# Designing a minibinder for a Theileria parva acetyltransferase

The target is a putative N-terminal acetyltransferase from Theileria parva, or possibly one domain of it.

Target sequence: MMENLYSTYKIRKMTVNDIKTIDNIKSDEFTIIYPDQIYHRFVKNFPNLSLVLEVDDNMEGFIIGSNTTSEGVHYGHITSIFISKGFRRCGFGAKLMTEFEENSKNLKCKYVNLFVNHRNTTAIEFYKKLDYYVHVTIPNYYDDTDDAFEMRKTLVY

The site combines a helical stretch (Gln37, Ile38, Arg41, Phe42, Asn45), strand residues (His77, Thr79, Phe115) and loops, one carrying Ile32, Tyr34 and Pro35, another Tyr141, Tyr142, Asp143 and Asp144.

Starting binder, 65 residues: SLEKYREARRRAEEAVRGTPFYKAFERADEAVRAGDREEYMEIAKEAPPEFHEYYEEIWEAFERA

The two are predicted to dock like this:
Amino acid sequence: MMENLYSTYKIRKMTVNDIKTIDNIKSDEFTIIYPDQIYHRFVKNFPNLSLVLEVDDNMEGFIIGSNTTSEGVHYGHITSIFISKGFRRCGFGAKLMTEFEENSKNLKCKYVNLFVNHRNTTAIEFYKKLDYYVHVTIPNYYDDTDDAFEMRKTLVY
Amino acid sequence: SLEKYREARRRAEEAVRGTPFYKAFERADEAVRAGDREEYMEIAKEAPPEFHEYYEEIWEAFERA
């Protein structure tokens, strides 16, 4: 199973054509689907941090994010990670995260961060297994009601 | 100019529409219209990083108007 999994998938840079596929994804309680212009901007400005997971030539996941400097520290920020429901719990999320982290290291980032709804316990446990820790809690971040955890992972060179 | 402010506002509204960040954008819009720089900058700072550029463009256009 693991050998077939690796032989039938790849991670590649997102292209503008992929945005049409993203438009068809139904949002759920914790999945945010952004307007097309956001994805266009990430593809243009952060091509090494805008990645697609293909399984058998179909997009089954993606990750987008950016790198920037704040308070003298350069870091990577994950805006969104998505895996198709039928492909979760197969390690694909970790593969996307790892590629994002490696590309962030090549861009000289000191850490990677993300925001997650405090109620999304499945995602929080996933990030903790990847050595992300809760850095701060941001009150009423989502819809002025739900708190976010900002989670971070310090990158080791 | 007022026209550049309206364009910047429209682009930002379109970017946050349908996301959990739309209500915060509306509070920021009220703050900038009231000239409340402190409130606006606080909302902008707490916004997701992908929206920081939009908030910056709005305030810059507003000050020039």

Every structure and binding outcome here is computed rather than measured. Each candidate makes substitutions in the running best binder and is compared with it.

## Y22R

Introduce Y22R and what you get is a predicted improvement in binding. The binder's Tyr22, in helix 2, has no consistent contact, whereas Arg22 forms a backbone hydrogen bond with target Asp143. A positive side chain plausibly suits this acidic loop. Binder Glu50 also gains packing against target Tyr34. Y22R is carried forward.

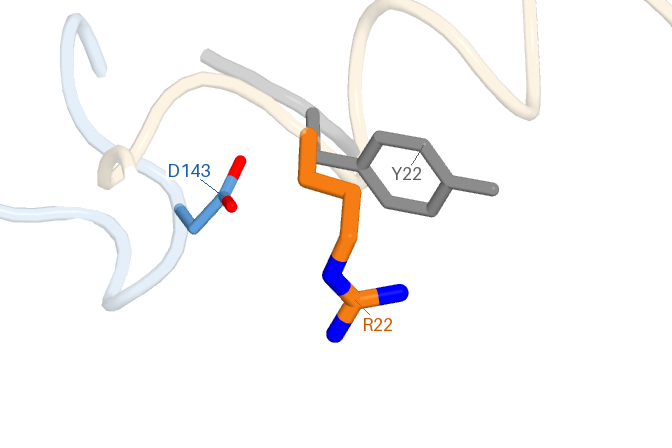
Y22R beside target Asp143, with the old side chain gray, the new one orange and target residues blue. Throughout, dashed lines are the polar contacts of just the one model drawn; the discussion ignores those that don't recur across predictions.

## E14R/P20M/P49M

Judged against the running best, this variant's modelled hold is far looser. No reliable pose emerges. Binder Glu14 only grazed the target, but Pro20 rested against target Ile32 and Tyr142, hydrogen-bonding backbone to backbone with Asp143, and Pro49 lay against target His77 and Phe115. Losing two rigid prolines may loosen both patches.

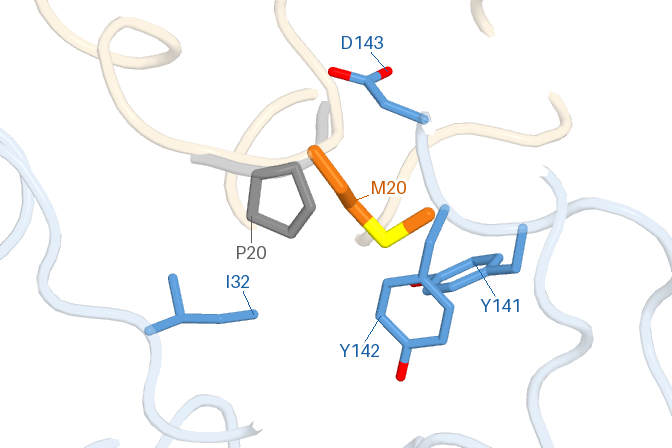
P20M laid onto the earlier pose, with target Ile32, Tyr141, Tyr142 and Asp143.

## E14K/R22M/E50L

On this prediction, E14K/R22M/E50L would make binding much weaker. The binder cannot be placed with confidence. Its Glu50 had hydrogen-bonded to target Tyr34 while nestling against Phe42 and Thr79, and leucine's side chain cannot make that bond. The charge changes at binder positions 14 and 22 may also contribute.

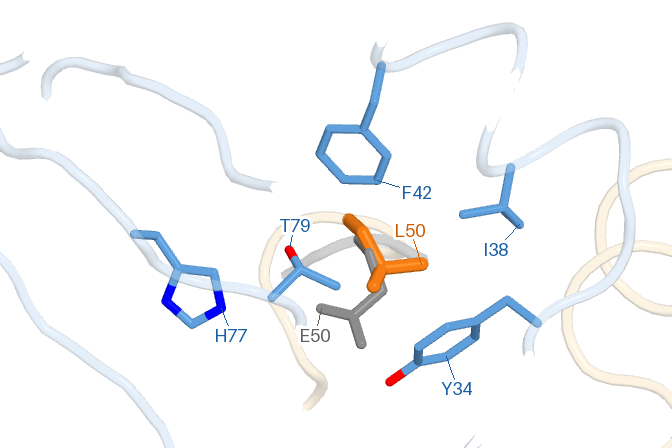
E50L with target Tyr34, Ile38, Phe42, His77 and Thr79.

## T19Y/P48F/E53Q

Predicted affinity after T19Y/P48F/E53Q stands far below that of the running best. The pose is uncertain. Binder Thr19 sat against target Ile32 and Tyr34, and Pro48 against target Tyr141, so aromatic rings might crowd these loop positions. Neutral Gln53 also cannot keep Glu53's salt bridge to target Arg41.

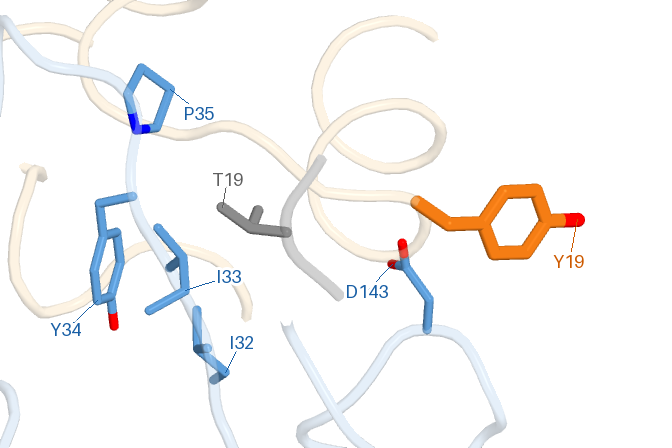
T19Y laid onto the earlier pose, with target Ile32, Ile33, Tyr34, Pro35 and Asp143.

## R22H/K23N/P49Y

The computed binding verdict on R22H/K23N/P49Y is that it worsens. The binder's His22 and Asn23 preserve their predecessors' contacts with target Asp143, but offer less positive charge. Binder Tyr49 still meets target His77 but loses Phe115. Either effect could explain the decline.

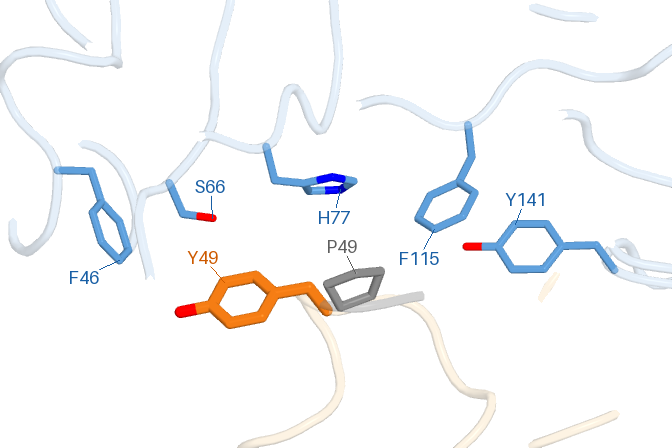
P49Y with target Phe46, Ser66, His77, Phe115 and Tyr141.

## F21Y/E53Q/E57I

Introduce F21Y/E53Q/E57I and predicted binding falls steeply. No dependable pose remains. Binder Phe21 packed among target Ile32, Tyr141 and Tyr142, where an added hydroxyl may fit poorly. The other substitutions remove the glutamates that paired with target Arg41, so blame cannot be assigned.

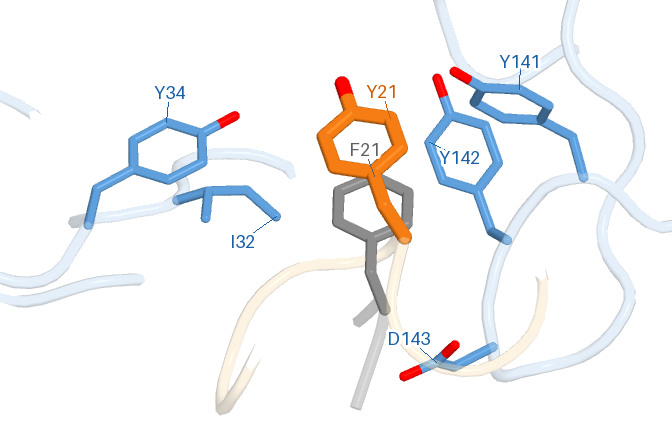
F21Y with target Ile32, Tyr34, Tyr141, Tyr142 and Asp143.

## F25W/P48A

Against the running best, the F25W/P48A variant's computed grip is much looser. Its placement is unresolved. Binder Pro48 had touched target Tyr141, while Phe25, in helix 2, had no lasting target contact. Tryptophan might disturb the binder's own packing, but the contacts do not settle the cause.

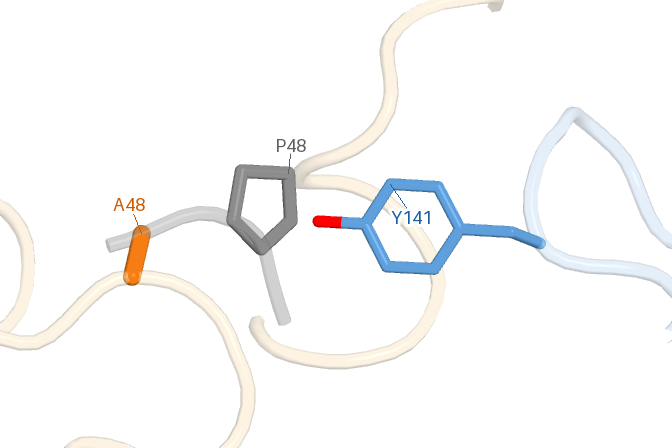
P48A beside target Tyr141.

## E50Y/Y54F/E57D

On this prediction, E50Y/Y54F/E57D would weaken binding greatly. The model finds no convincing pose. In binder helix 4, a bulky ring replaces Glu50 beside target Tyr34, position 54 loses the hydroxyl available to bond with target Gln37, and the shorter Asp57 may not reach target Arg41. Their effects cannot be separated.

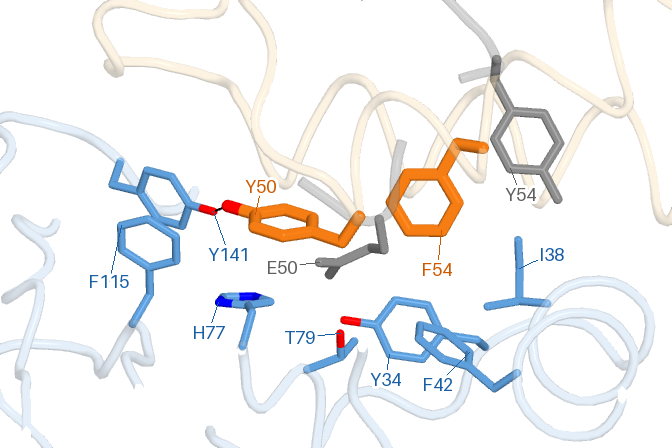
E50Y and Y54F with target Tyr34, Ile38, Phe42, His77, Thr79, Phe115 and Tyr141.

## P49G/E53L

Expected affinity after P49G/E53L sits far below the running best's. There is no trustworthy pose to inspect. Glycine removes the binder ring that lay against target His77 and Phe115 and may make helix 4 floppier, while leucine cannot form a salt bridge with target Arg41.

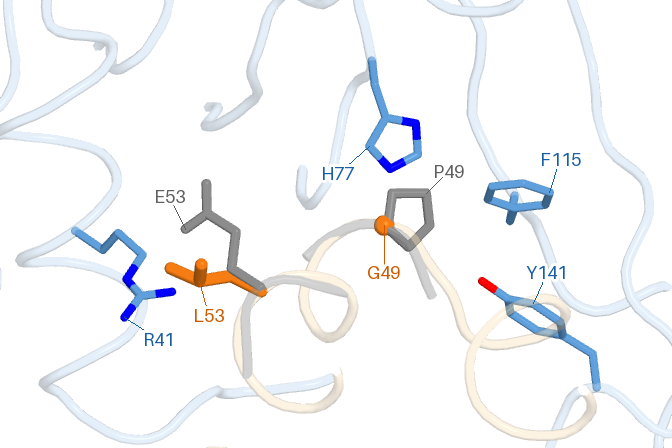
P49G and E53L laid onto the earlier pose, with target Arg41, His77, Phe115 and Tyr141.

## P48A/I58W

For P48A/I58W, the predicted verdict is improved binding. Binder Ala48 only brushes target Tyr141, where proline packed, and neither Ile58 nor Trp58 consistently reaches the target. The contacts do not explain the gain. Since P48A also appeared with F25W, that earlier loss probably involved Trp25. Both P48A and I58W are carried forward.

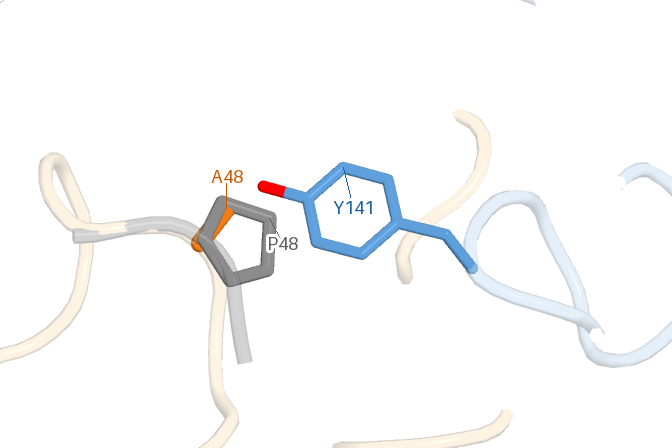
P48A next to target Tyr141.

## E14Q/R22Y

Introduce E14Q/R22Y and the model gives a large decline in binding. Binder Gln14 grazes target Pro35 and Gln37 just as glutamate did. Restoring Tyr22 forfeits the hydrogen bond to target Asp143, and binder Tyr54 loses contact with target Gln37. The reversion is the likelier cause, given that Y22R helped alone.

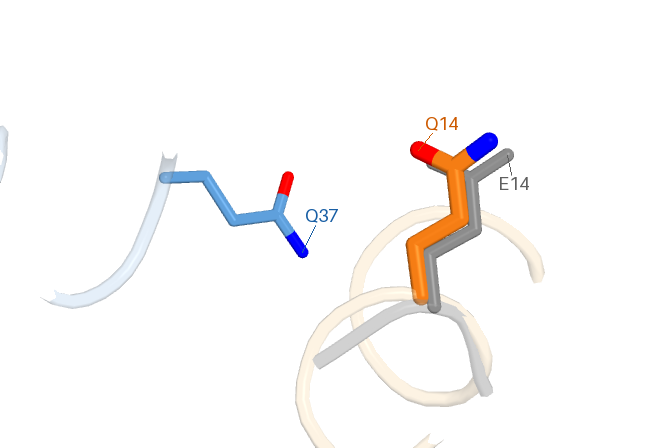
E14Q beside target Gln37.

## R64S

The R64S variant's predicted hold is about as firm as the running best's. Neither arginine nor serine engages the target from this position near the binder's C-terminus, which fits the neutral result. The running best keeps Arg64.

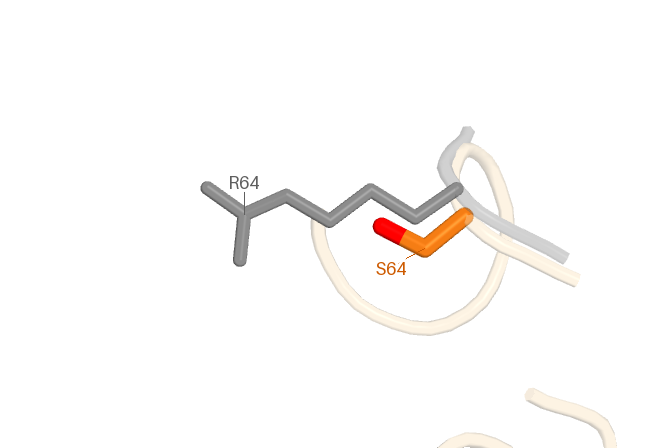
R64S, with no target residue close enough to be drawn.

## T19V/R22N/Y54W

On this prediction, T19V/R22N/Y54W would leave binding far weaker. The pose becomes unreliable. Binder Val19 resembles threonine in size, but Asn22 gives up the positive charge near target Asp143. Trp54 may be too bulky where tyrosine lay against target Gln37, Ile38 and Arg41.

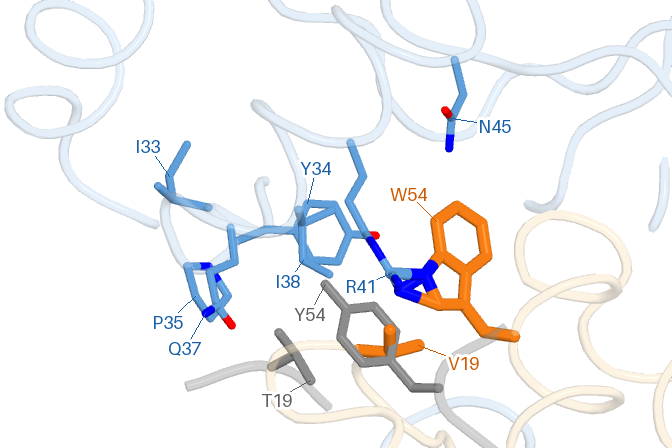
Y54W and T19V with target Ile33, Tyr34, Pro35, Gln37, Ile38, Arg41 and Asn45.

## F21W

Modelled affinity after F21W drops far below that of the running best. This substitution alone leaves no credible pose. Binder Phe21 fitted among target Ile32, Tyr141 and Tyr142, a space that seems too tight for tryptophan's double ring.

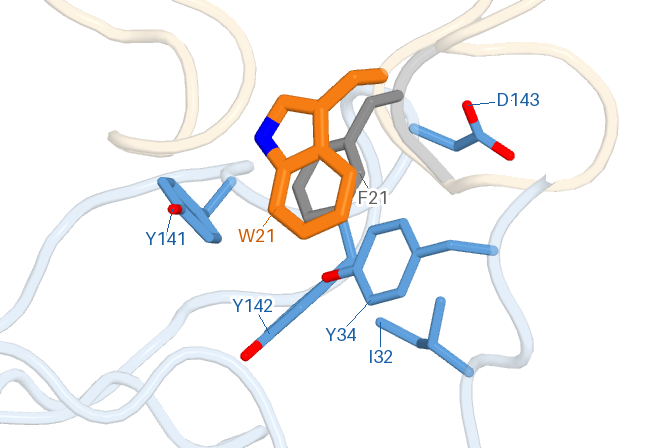
F21W laid onto the earlier pose, with target Ile32, Tyr34, Tyr141, Tyr142 and Asp143.

## R17D/F21Y/E50L

The computed verdict on R17D/F21Y/E50L is much worse binding. Again the binder has no clear placement. Its Arg17 only skimmed target Pro35, so suspicion falls more on the hydroxyl added at binder position 21 and the loss of Glu50's bond to target Tyr34. Neither is tested alone.

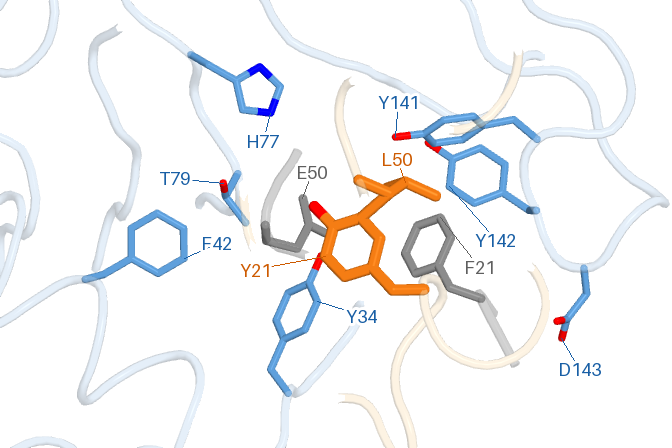
E50L and F21Y laid onto the earlier pose, with target Tyr34, Phe42, His77, Thr79, Tyr141, Tyr142 and Asp143.

## E53L

Introduce E53L and predicted binding declines. Binder Leu53 still packs against target Arg41, but glutamate's salt bridge is gone. Nonpolar contact apparently does not replace charge pairing here.

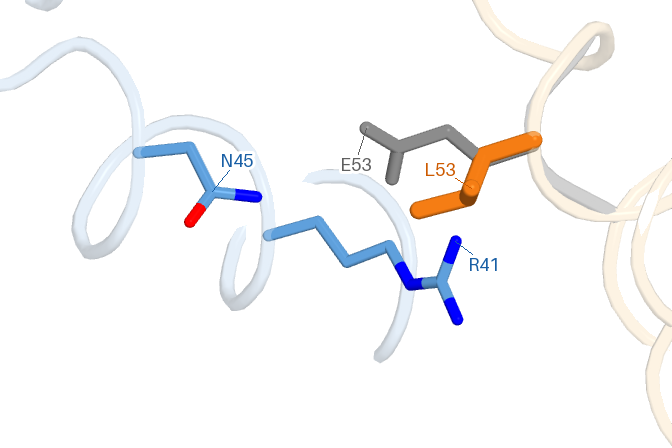
E53L with target Arg41 and Asn45.

## Y5L/E46S/Y54L

Judged against the running best, this variant's predicted hold is firmer. Binder position 5 still makes no regular target contact, and Ser46, like Glu46, only grazes target Tyr141. Leu54 keeps packing on target Arg41 but surrenders tyrosine's hydrogen bonds and its contact with Gln37 and Ile38.

Meanwhile, binder Arg11 gains a backbone hydrogen bond with target Gln37, binder Ala15 meets target Ile38, and binder Arg22 forms a salt bridge with target Asp143. The smaller leucine may let helix 1 settle closer, though no substitution is isolated. All three are kept.

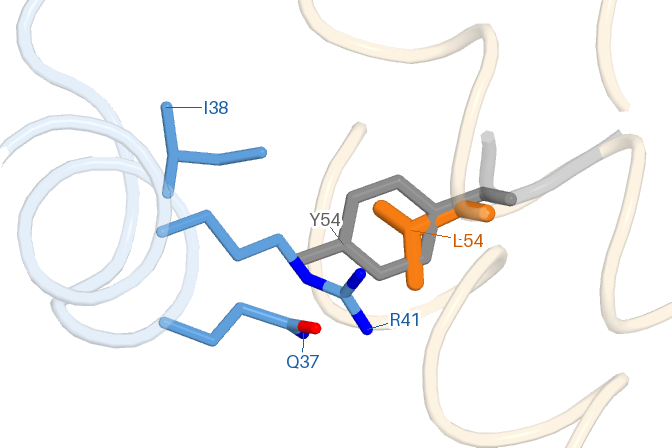
Y54L with target Gln37, Ile38 and Arg41.

## The final design

The overall best carries Y5L/Y22R/E46S/P48A/Y54L/I58W. It is predicted to bind far better than the starting design, with a confidently modelled interface.

Final sequence: SLEKLREARRRAEEAVRGTPFRKAFERADEAVRAGDREEYMEIAKSAAPEFHELYEEWWEAFERA

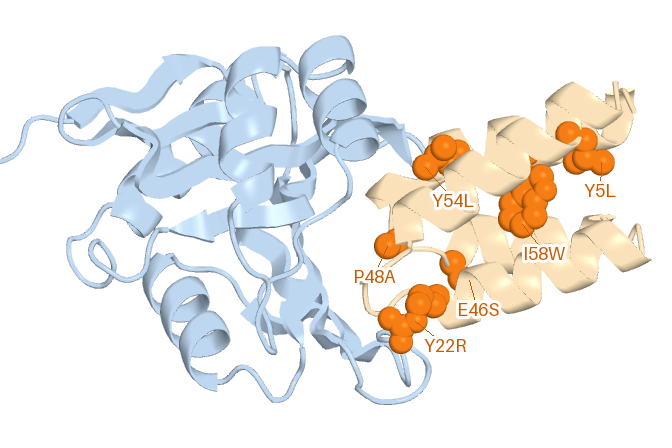
The final complex, with the target pale blue, the binder pale orange and side chains that differ from the start as orange spheres.

## What this target wants

The predictions favor a binder loop of Thr19, Pro20 and Phe21 against the target's Ile32, Tyr34, Tyr141 and Tyr142, followed by positive residues, Arg22, Lys23 and Arg27, facing target Asp143 and Asp144. Single substitutions support arginine over tyrosine at 22 and phenylalanine over tryptophan at 21.

Along binder helix 4, they favor compact Pro49 against target His77 and Phe115, Glu50 hydrogen-bonding to target Tyr34, and nonpolar Phe51 against target Tyr34 and Ile38. Glu53 and Glu57 pair with target Arg41, and leucine is accommodated at 54. Of these, only Glu53 is tested alone, so the others are less certain.

The predictions argue against enlarging binder residue 21 or removing the charges at 22 and 53 and, more tentatively, against replacing Pro20, Pro49 or Glu50.